# Nanobody variants against a DUF3783 domain-containing protein

The target, a DUF3783 domain-containing protein from Peptoniphilaceae: MTEKRGRGVTVSTLIYYGIENEERQTKLLETADKLQVEKREVLPEELGEFLGYLAGLEGYDKTGNQEEAVAEELLVFVDFSSELLQKFLLDLREKGEIFPHKAAMTETTKDWTFGHLVRHIQNENAVVTAWAEMLPIIKNSLEKQKVSPTAERAEAIEWSKNLREKGEDLTEEDVREAIRRLKDVD

The starting nanobody, numbered sequentially rather than by an antibody scheme: EVQLVESGGGLVQPGGSLRLSCAASGFFSDPRYSIGWVRRAPGKGEELVARIKPSDGSTSYADSVKGRFTISADISKNTAYLQMNSLRVEDTAVYYCAKGIPVSGYYVDDFAYWGQGTLVTVSS

Computed backbone of the complex, before any changes:
Amino acid sequence: MTEKRGRGVTVSTLIYYGIENEERQTKLLETADKLQVEKREVLPEELGEFLGYLAGLEGYDKTGNQEEAVAEELLVFVDFSSELLQKFLLDLREKGEIFPHKAAMTETTKDWTFGHLVRHIQNENAVVTAWAEMLPIIKNSLEKQKVSPTAERAEAIEWSKNLREKGEDLTEEDVREAIRRLKDVD
Amino acid sequence: EVQLVESGGGLVQPGGSLRLSCAASGFFSDPRYSIGWVRRAPGKGEELVARIKPSDGSTSYADSVKGRFTISADISKNTAYLQMNSLRVEDTAVYYCAKGIPVSGYYVDDFAYWGQGTLVTVSS
């Protein structure tokens, strides 16, 4: 029996995908049950469905669209209060579980396919992680440039600093290339 | 498909208040990530105004805004806020929301992703 969402009755729902480890999944589902959170598993054949459909929103119908499977875990929180979400994550951590890829459903993402959301989060995590690795390398290059400047190092530093201008087009490979350039002229 | 969307800017008189919002479309609650507000005033460089780590709520502020601005986050809505009180003409700037992993300790360079900015004008 499934209640309609968005019509005066709010039910907190955990949408989850791609958890292959049975112990991790059991702990996740036990946490959801303890906190009276509804559960919705996304199957690989459902990656082409809109998040709004998976969340049970009115006006979202099953499309039957298929997308290529992605080997990644994702948790999506629907209609959680901030307090409930914090409690949920704390209880998971107390069970020894941390899920690195999480999102809340928004007015923007309800219109994305689930596969699009998974790939978006994968790319975002990869870019930001690489960025954090790049920063100390740039700092080291700047210090060396003060002592023993070279044209090649200056060019690598400038290229790396300009990556930010790519905005939404920034990729992990862009950042990895910056790291390579900086190391090559070190 | 937008990563970070700012809103809430506008024209306000000195001494007034504004609340800026930053809606993220993706990965907000990772314990490694910080959300920051950076401003660029006309003819000036970038200043990191405030930063929050949404996972534990820890914050930091630039000296220029301490006691007047408050950053907060609602991880269930993937949204960060900047409450700006006692606004001054010097606060006039484009305000950007930014997201990244704080490696170098709260500098602008820590942020990989940036919103498009929202204009705040403080004028009589």
């Amino acid at each position: 029996m499934t209640e309609k969402r968005g019509r005066g009755v709010t039910v907190s729902t955990l949408i989850y995908y791609g958890i292959e480890n049975e112990e991790r999944q059991t702990k996740l589902l036990e946490t959801a049950d303890k906190l009276q959170v509804e559960k919705r598993e996304v199957l690989p054949e459902e990656l082409g469905e809109f998040l709004g459909y998976l969340a049970g929103l009115e006006g979202y119908d099953k499309t039957g669209n298929q997308e290529e499977a992605v080997a990644e875990e994702l948790l999506v929180f629907v209609d959680f209060s901030s307090e409930l979400l914090q409690k949920f994550l704390l209880d998971l951590r107390e069970k020894g579980e941390i899920f690195p890829h999480k999102a809340a459903m928004t007015e923007t993402t309800k219109d994305w396919t689930f596969g699009h959301l998974v790939r978006h989060i994968q790319n975002e995590n990869a870019v930001v992680t690489a960025w954090a690795e790049m920063l100390p390398i740039i700092k080291n290059s700047l210090e060396k440039q003060k002592v023993s400047p070279t044209a090649e190092r200056a060019e690598a530093i400038e290229w790396s600093k300009n990556l930010r201008e790519k905005g939404e087009d920034l990729t992990e490979e862009d950042v990895r290339e910056a790291i390579r350039r900086l190391k090559d002229v070190d | 498909e937008v990563q970070l969307v700012e809103s809430g800017g506008g024209l306000v008189q000195p001494g007034g208040s504004l609340r800026l919002s930053c809606a993220a479309s993706g990965f907000f609650s990772d314990p490694r990530y910080s959300i920051g507000w950076v401003r660029r005033a006309p003819g000036k460089g970038e200043e990191l105004v405030a930063r929050i780590k949404p996972s534990d709520g820890s914050t930091s502020y630039a000296d220029s805004v301490k006691g007047r601005f408050t950053i907060s986050a609602d991880i269930s809505k993937n949204t960060a806020y900047l409450q700006m009180n006692s606004l001054r003409v010097e606060d006039t700037a484009v305000y950007y929301c930014a997201k990244g992993i704080p490696v170098s300790g709260y500098y602008v360079d820590d942020f990989a992703y940036w919103g498009q900015g929202t204009l705040v004008t403080v004028s009589s």

None of these binders has been made or assayed; all structures and binding effects are predictions.

1. Owing to F111->Y + Y113->V, both in CDR3, the complex is predicted to strengthen, and this variant replaces the starting design as the incumbent. The binder's Y113 lies against E124, V127 and V128 on a target helix, whereas the smaller valine only brushes E124 and V128. At position 111, phenylalanine grazes the target's W131, and tyrosine adds an equally faint contact with its R164. Elsewhere, the binder's F27 gains a main-chain hydrogen bond with the target's K102 and the binder's K99 settles against the target's E124, while the binder's S76 loses its bond to the backbone of the target's S82. Removing a bulky ring may let the nanobody seat itself better, though neither substitution can be credited alone.

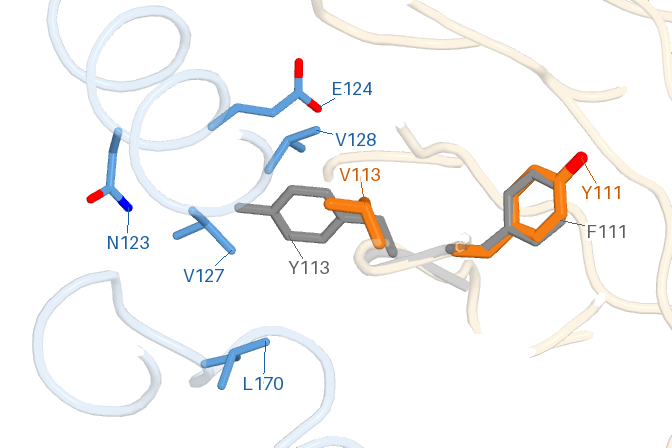
F111->Y + Y113->V beside target residues E124, V127, V128 and L170, with old side chains in gray, new ones in orange and the target's residues in blue. Throughout, dashed lines are the polar contacts of just the one model drawn; some don't hold up in repeat predictions, and the text doesn't count them.

2. Predicted affinity following V103->R turns out far lower than the incumbent's. This CDR3 valine rests against the target's L135, a small nonpolar contact on the helix surface. With arginine, the nanobody cannot be placed reliably, so there are no new contacts to read. A long, charged side chain is presumably a poor replacement for a compact one next to a leucine, and V103 stays.

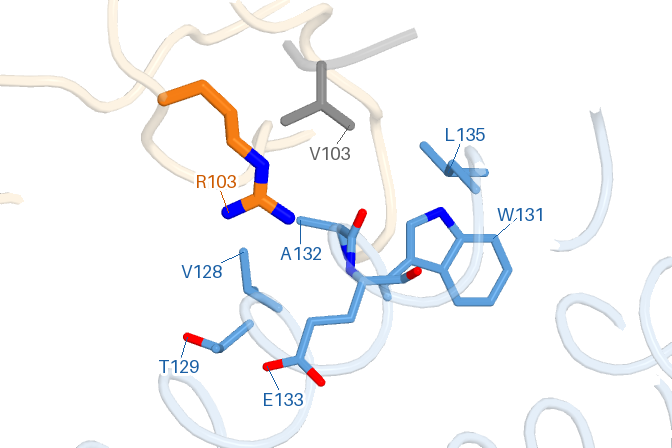
V103->R, superimposed on the earlier design's pose, near target residues W131, A132, E133 and L135.

3. The F27->D + I101->W variant is expected to bind much less avidly than the incumbent. In CDR1, F27 nestles against the target's L89, K102 and A103, while I101 in CDR3 covers the target's V128 and A132. The variant has no dependable binding orientation. Aspartate would put a charge where a ring makes nonpolar contacts, and tryptophan may be too large to lie against the helix. Either could account for the loss, and neither is kept.

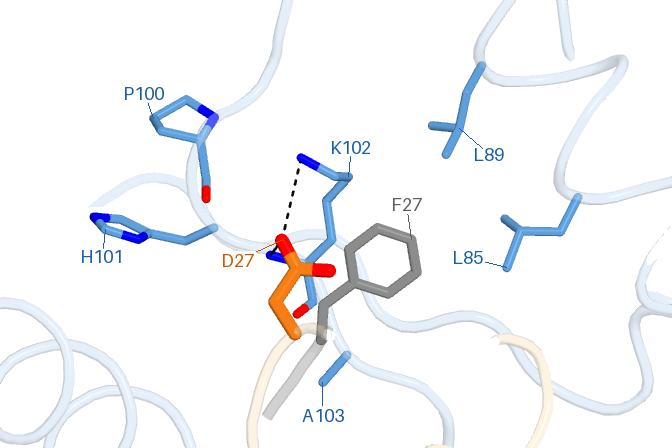
F27->D among target residues L85, L89, P100, H101, K102 and A103.

4. With Y111->F + A112->Q, the modelled complex weakens sharply, and the incumbent stands. The binder's A112 sits against the target's W131, while the binder's Y111 only skims that tryptophan and the target's R164. The variant's placement is too uncertain to assign contacts. Phenylalanine at 111 is compatible with a defined interface in the starting design, so suspicion falls mainly on glutamine, which brings a longer, polar side chain to a spot occupied by a methyl group.

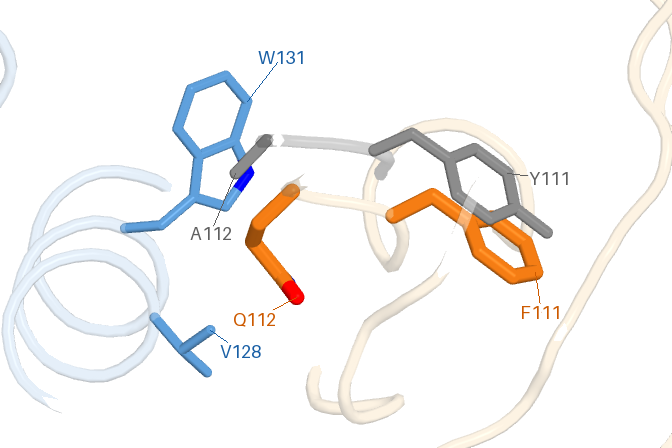
Y111->F + A112->Q next to target residues V128 and W131.

5. Computed affinity after D110->V + A112->W comes out far lower, and the pair is dropped. The binder's D110 makes only glancing contact with the target's W131 and L135, so the firmer contact at stake is again that of the binder's A112 with W131. No trustworthy arrangement of the two proteins emerges. An indole in place of a methyl could well crowd the target's tryptophan, although the valine may contribute too.

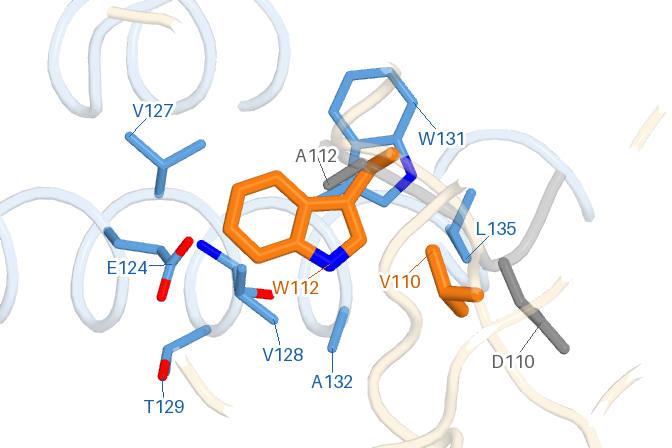
D110->V + A112->W, overlaid on the earlier design's pose, with target residues V127, V128, W131 and L135.

6. The Y106->A + D110->S variant is predicted to bind more avidly than the incumbent, and both CDR3 substitutions are carried forward. The binder's Y106 has no persistent contact with the target, and alanine there just reaches the target's L135. Serine at 110 keeps the same light touch on the target's W131 and L135 as aspartate. These small differences do not explain the gain. Shedding a large ring and a charge beside a nonpolar patch may help the loop settle, but that is conjecture.

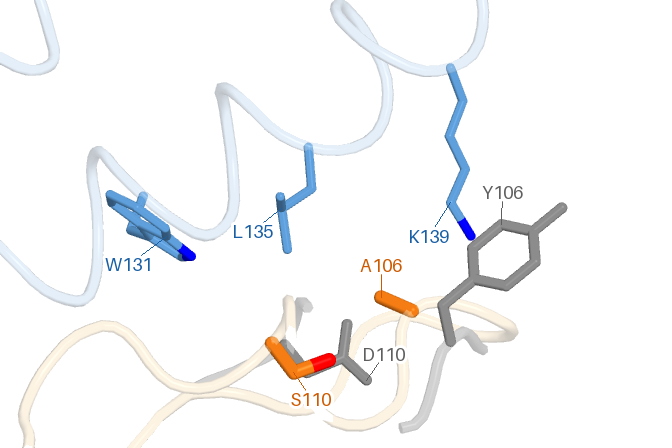
Y106->A + D110->S alongside target residues W131, L135 and K139.

7. Owing to Y111->V + A112->V, the complex is expected to weaken greatly, so the incumbent is retained. The contacts at stake are those of the binder's A112 with the target's W131 and, more loosely, the binder's Y111 with the target's W131 and R164. What replaces them is unknown, because the variant finds no convincing docking position. Valine is only modestly larger than alanine, but it branches close to the backbone, and two in succession could reshape the loop or hold it off the helix.

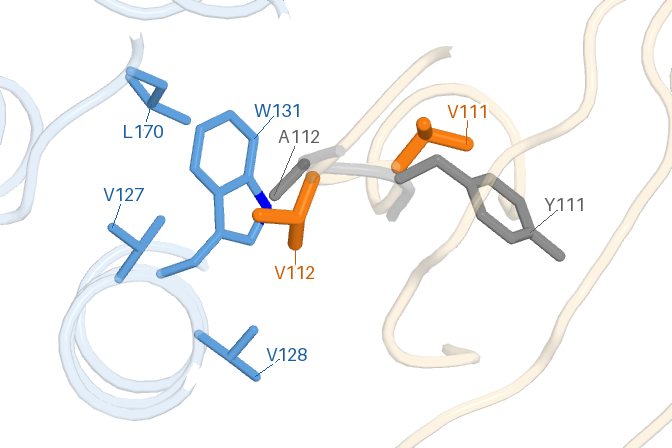
Y111->V + A112->V with target residues V127, V128, W131 and L170.

8. Modelled affinity following S104->R + Y111->N falls far below the incumbent's, and neither substitution is kept. S104 in CDR3 has no lasting partner on the target, and the binder's Y111 meets the target's W131 and R164 only marginally. With no reliable model of the new complex, the contacts leave so large a loss unexplained. The ring at 111 might support the loop's own conformation, or arginine at 104 might disturb it.

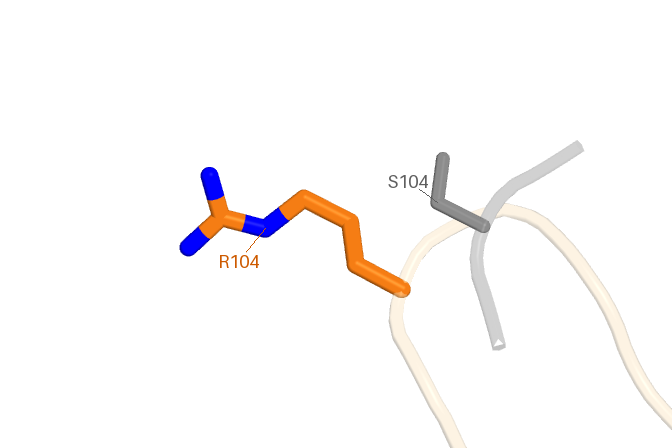
S104->R, placed on the earlier design's pose, with no target residue near enough to draw.

9. The Y33->F + I101->V variant is predicted to bind less avidly than the incumbent and is set aside. Y33 in CDR1 hydrogen-bonds to the target's N125 and leans on its V128. Phenylalanine touches both but lacks the hydroxyl for the bond. Valine at 101 still meets the target's V128 and A132, with one carbon fewer than isoleucine. The lost bond, the thinner packing or both probably explain the decline, which comes despite a new hydrogen bond from the backbone of the binder's E1 to the target's E168.

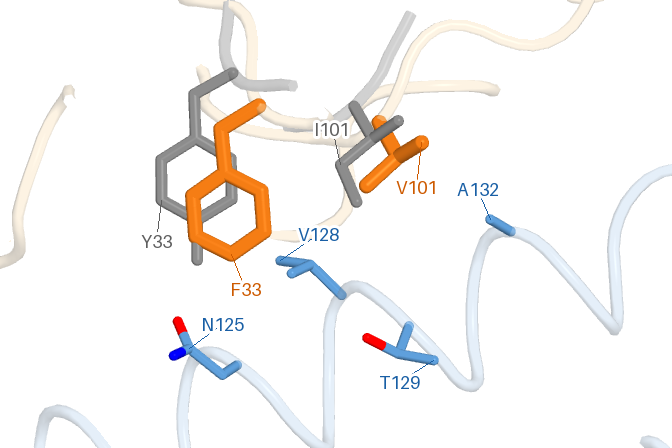
Y33->F + I101->V facing target residues N125, V128, T129 and A132.

10. Owing to P31->D, the computed complex strengthens, and this variant becomes the incumbent. Proline at this CDR1 position makes no consistent contact, whereas aspartate forms a salt bridge with the target's R93. The binder's framework residue N78 also gains a hydrogen bond to the backbone of the target's A104 and comes to rest against its T106. Less favorably, the binder's R40 approaches the like-charged R164 of the target. The gain belongs to this one substitution, most plausibly through the new charge pair, although releasing proline's backbone constraint may also help.

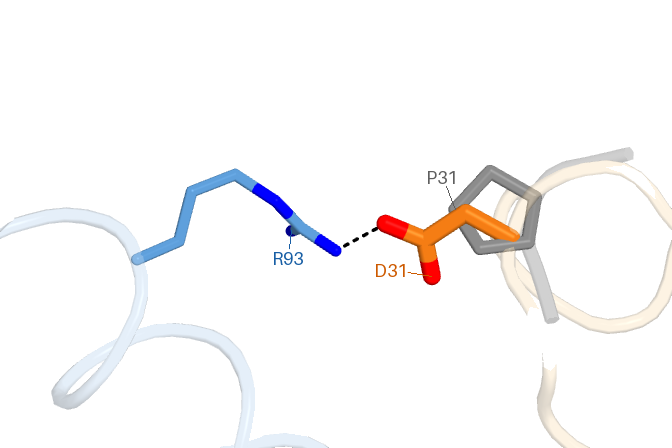
P31->D opposite the target's R93.

11. Predicted affinity following D56->S turns out essentially unchanged, and the incumbent keeps its aspartate. Neither side chain at this CDR2 position engages the target in any sustained way, which fits the indifference to losing a charge. The binder's A112 slips out of contact with the target's V128, at no evident cost.

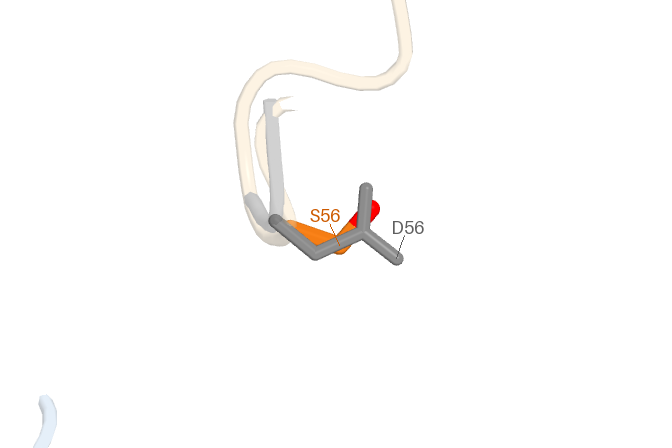
D56->S, with no target residue close enough to appear.

12. The V103->R + A112->Y variant is expected to bind far less avidly than the incumbent and is not retained. Valine at 103 now contacts the target's A132 and L135, of which arginine keeps only L135. Tyrosine at 112 preserves alanine's contacts with the target's V128 and W131, adds V127 and hydrogen-bonds to E124. The binder also gains contacts from D74 to the target's S82 and from I101 to the target's W131. In CDR1, however, Y33 loses its hold on the target's N125 and V128, and the binder's R32 switches its hydrogen bond from the target's T129 to N125. The larger ring may make its local contacts at the expense of the overall fit, but V103->R is very damaging alone in variant 2, so tyrosine's share is uncertain.

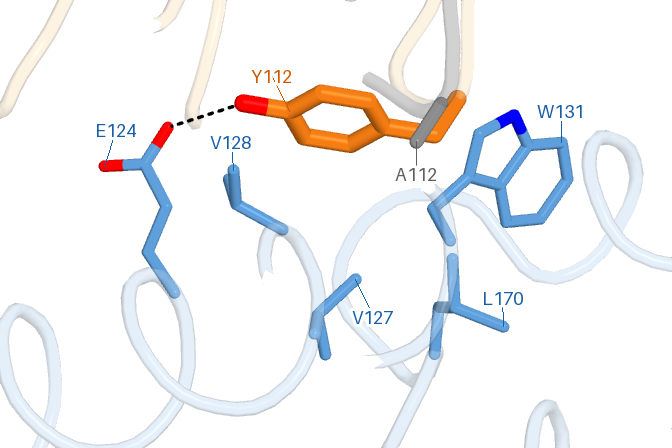
A112->Y amid target residues E124, V127, V128, W131 and L170.

13. With V108->Q, the complex is predicted to weaken, so valine stays. This CDR3 residue lightly touches the target's R164, and glutamine makes no stable contact at all. The binder's R32 again trades the target's T129 for N125. So faint a direct contact hardly explains the loss, and valine may instead matter for the shape of the loop.

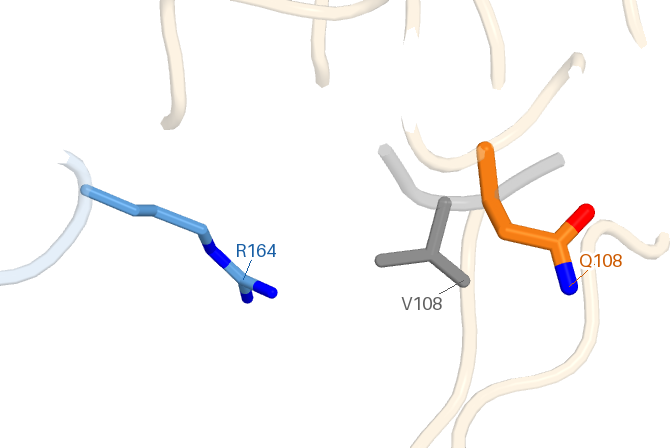
V108->Q near the target's R164.

14. Computed affinity following I101->Y + V103->R is much lower, leaving the incumbent in place. Tyrosine at 101 covers the target's V128 and A132, as isoleucine does, but arginine at 103 gives up valine's contacts with the target's A132 and L135. The binder's R32 makes the same exchange of partners, and the backbone of the binder's V2 picks up a hydrogen bond to the target's E168. The result agrees with the other variants carrying R103 and says little about tyrosine by itself.

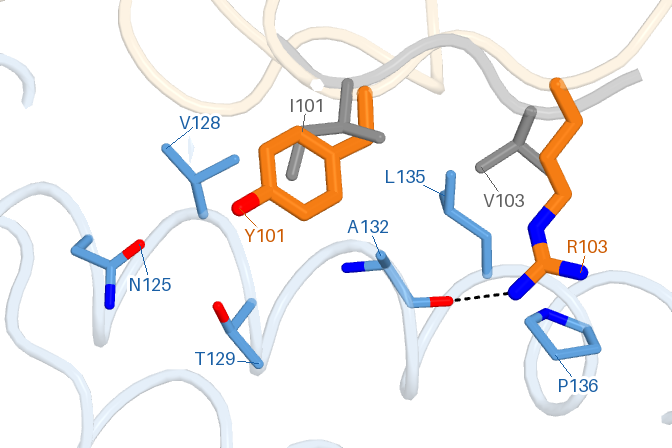
I101->Y + V103->R along target residues N125, V128, T129, A132, L135 and P136.

15. The I101->D variant is predicted to bind far less avidly than the incumbent, and isoleucine is retained. Aspartate still touches the target's A132 but no longer its V128. The loss spreads along CDR3: V103 comes away from the target's A132 and L135, and the binder's A112 from the target's V128. An added hydrogen bond from the binder's R32 to the target's N125 does not compensate. A carboxylate is costly to strip of water against a nonpolar surface, which probably explains why the neighboring contacts loosen too.

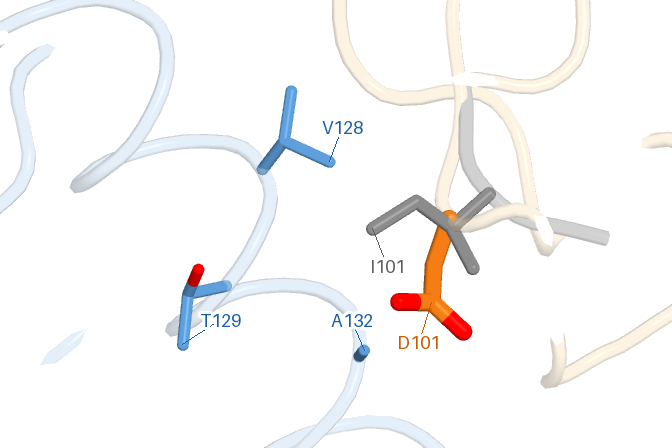
I101->D beside target residues V128, T129 and A132.

The best design overall is variant 10, which carries P31->D + Y106->A + D110->S + F111->Y + Y113->V. It is predicted to bind far better than the starting nanobody, and its interface is modelled with confidence.

Its sequence: EVQLVESGGGLVQPGGSLRLSCAASGFFSDDRYSIGWVRRAPGKGEELVARIKPSDGSTSYADSVKGRFTISADISKNTAYLQMNSLRVEDTAVYYCAKGIPVSGAYVDSYAVWGQGTLVTVSS

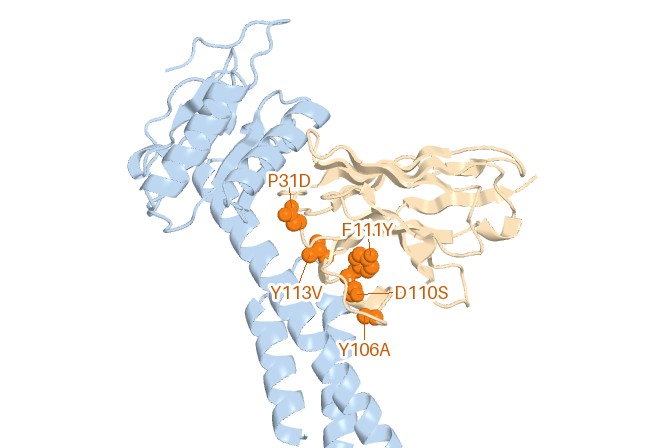
The whole final complex, with the target in pale blue, the binder in pale orange and the side chains that differ from the start as orange spheres.

Against this target, the predictions favor nonpolar side chains of modest size along the helical face formed by its V128, W131, A132 and L135. The binder supplies these with I101, V103 and A112. Charge is best avoided here, since aspartate at 101 and arginine at 103 each cause a large predicted loss alone. Every variant that enlarges A112 also fares much worse, though always with a second substitution. Around this core, the favored binder has alanine at 106 with serine at 110, and tyrosine at 111 with valine at 113, each supported only as a pair.

Polar groups are favored where the target offers a partner. The clearest case is the binder's D31 opposite the target's R93, and the hydroxyl of the binder's Y33, bonded to the target's N125, also appears worth keeping. The final model further joins the binder's R32, K99 and E46 to the target's T129, E124 and R164, respectively, although no variant substitutes these residues. Finally, the predictions argue for leaving the binder's V108 in place despite its slight contact and, more tentatively, for keeping the aromatic rings at binder positions 27 and 111.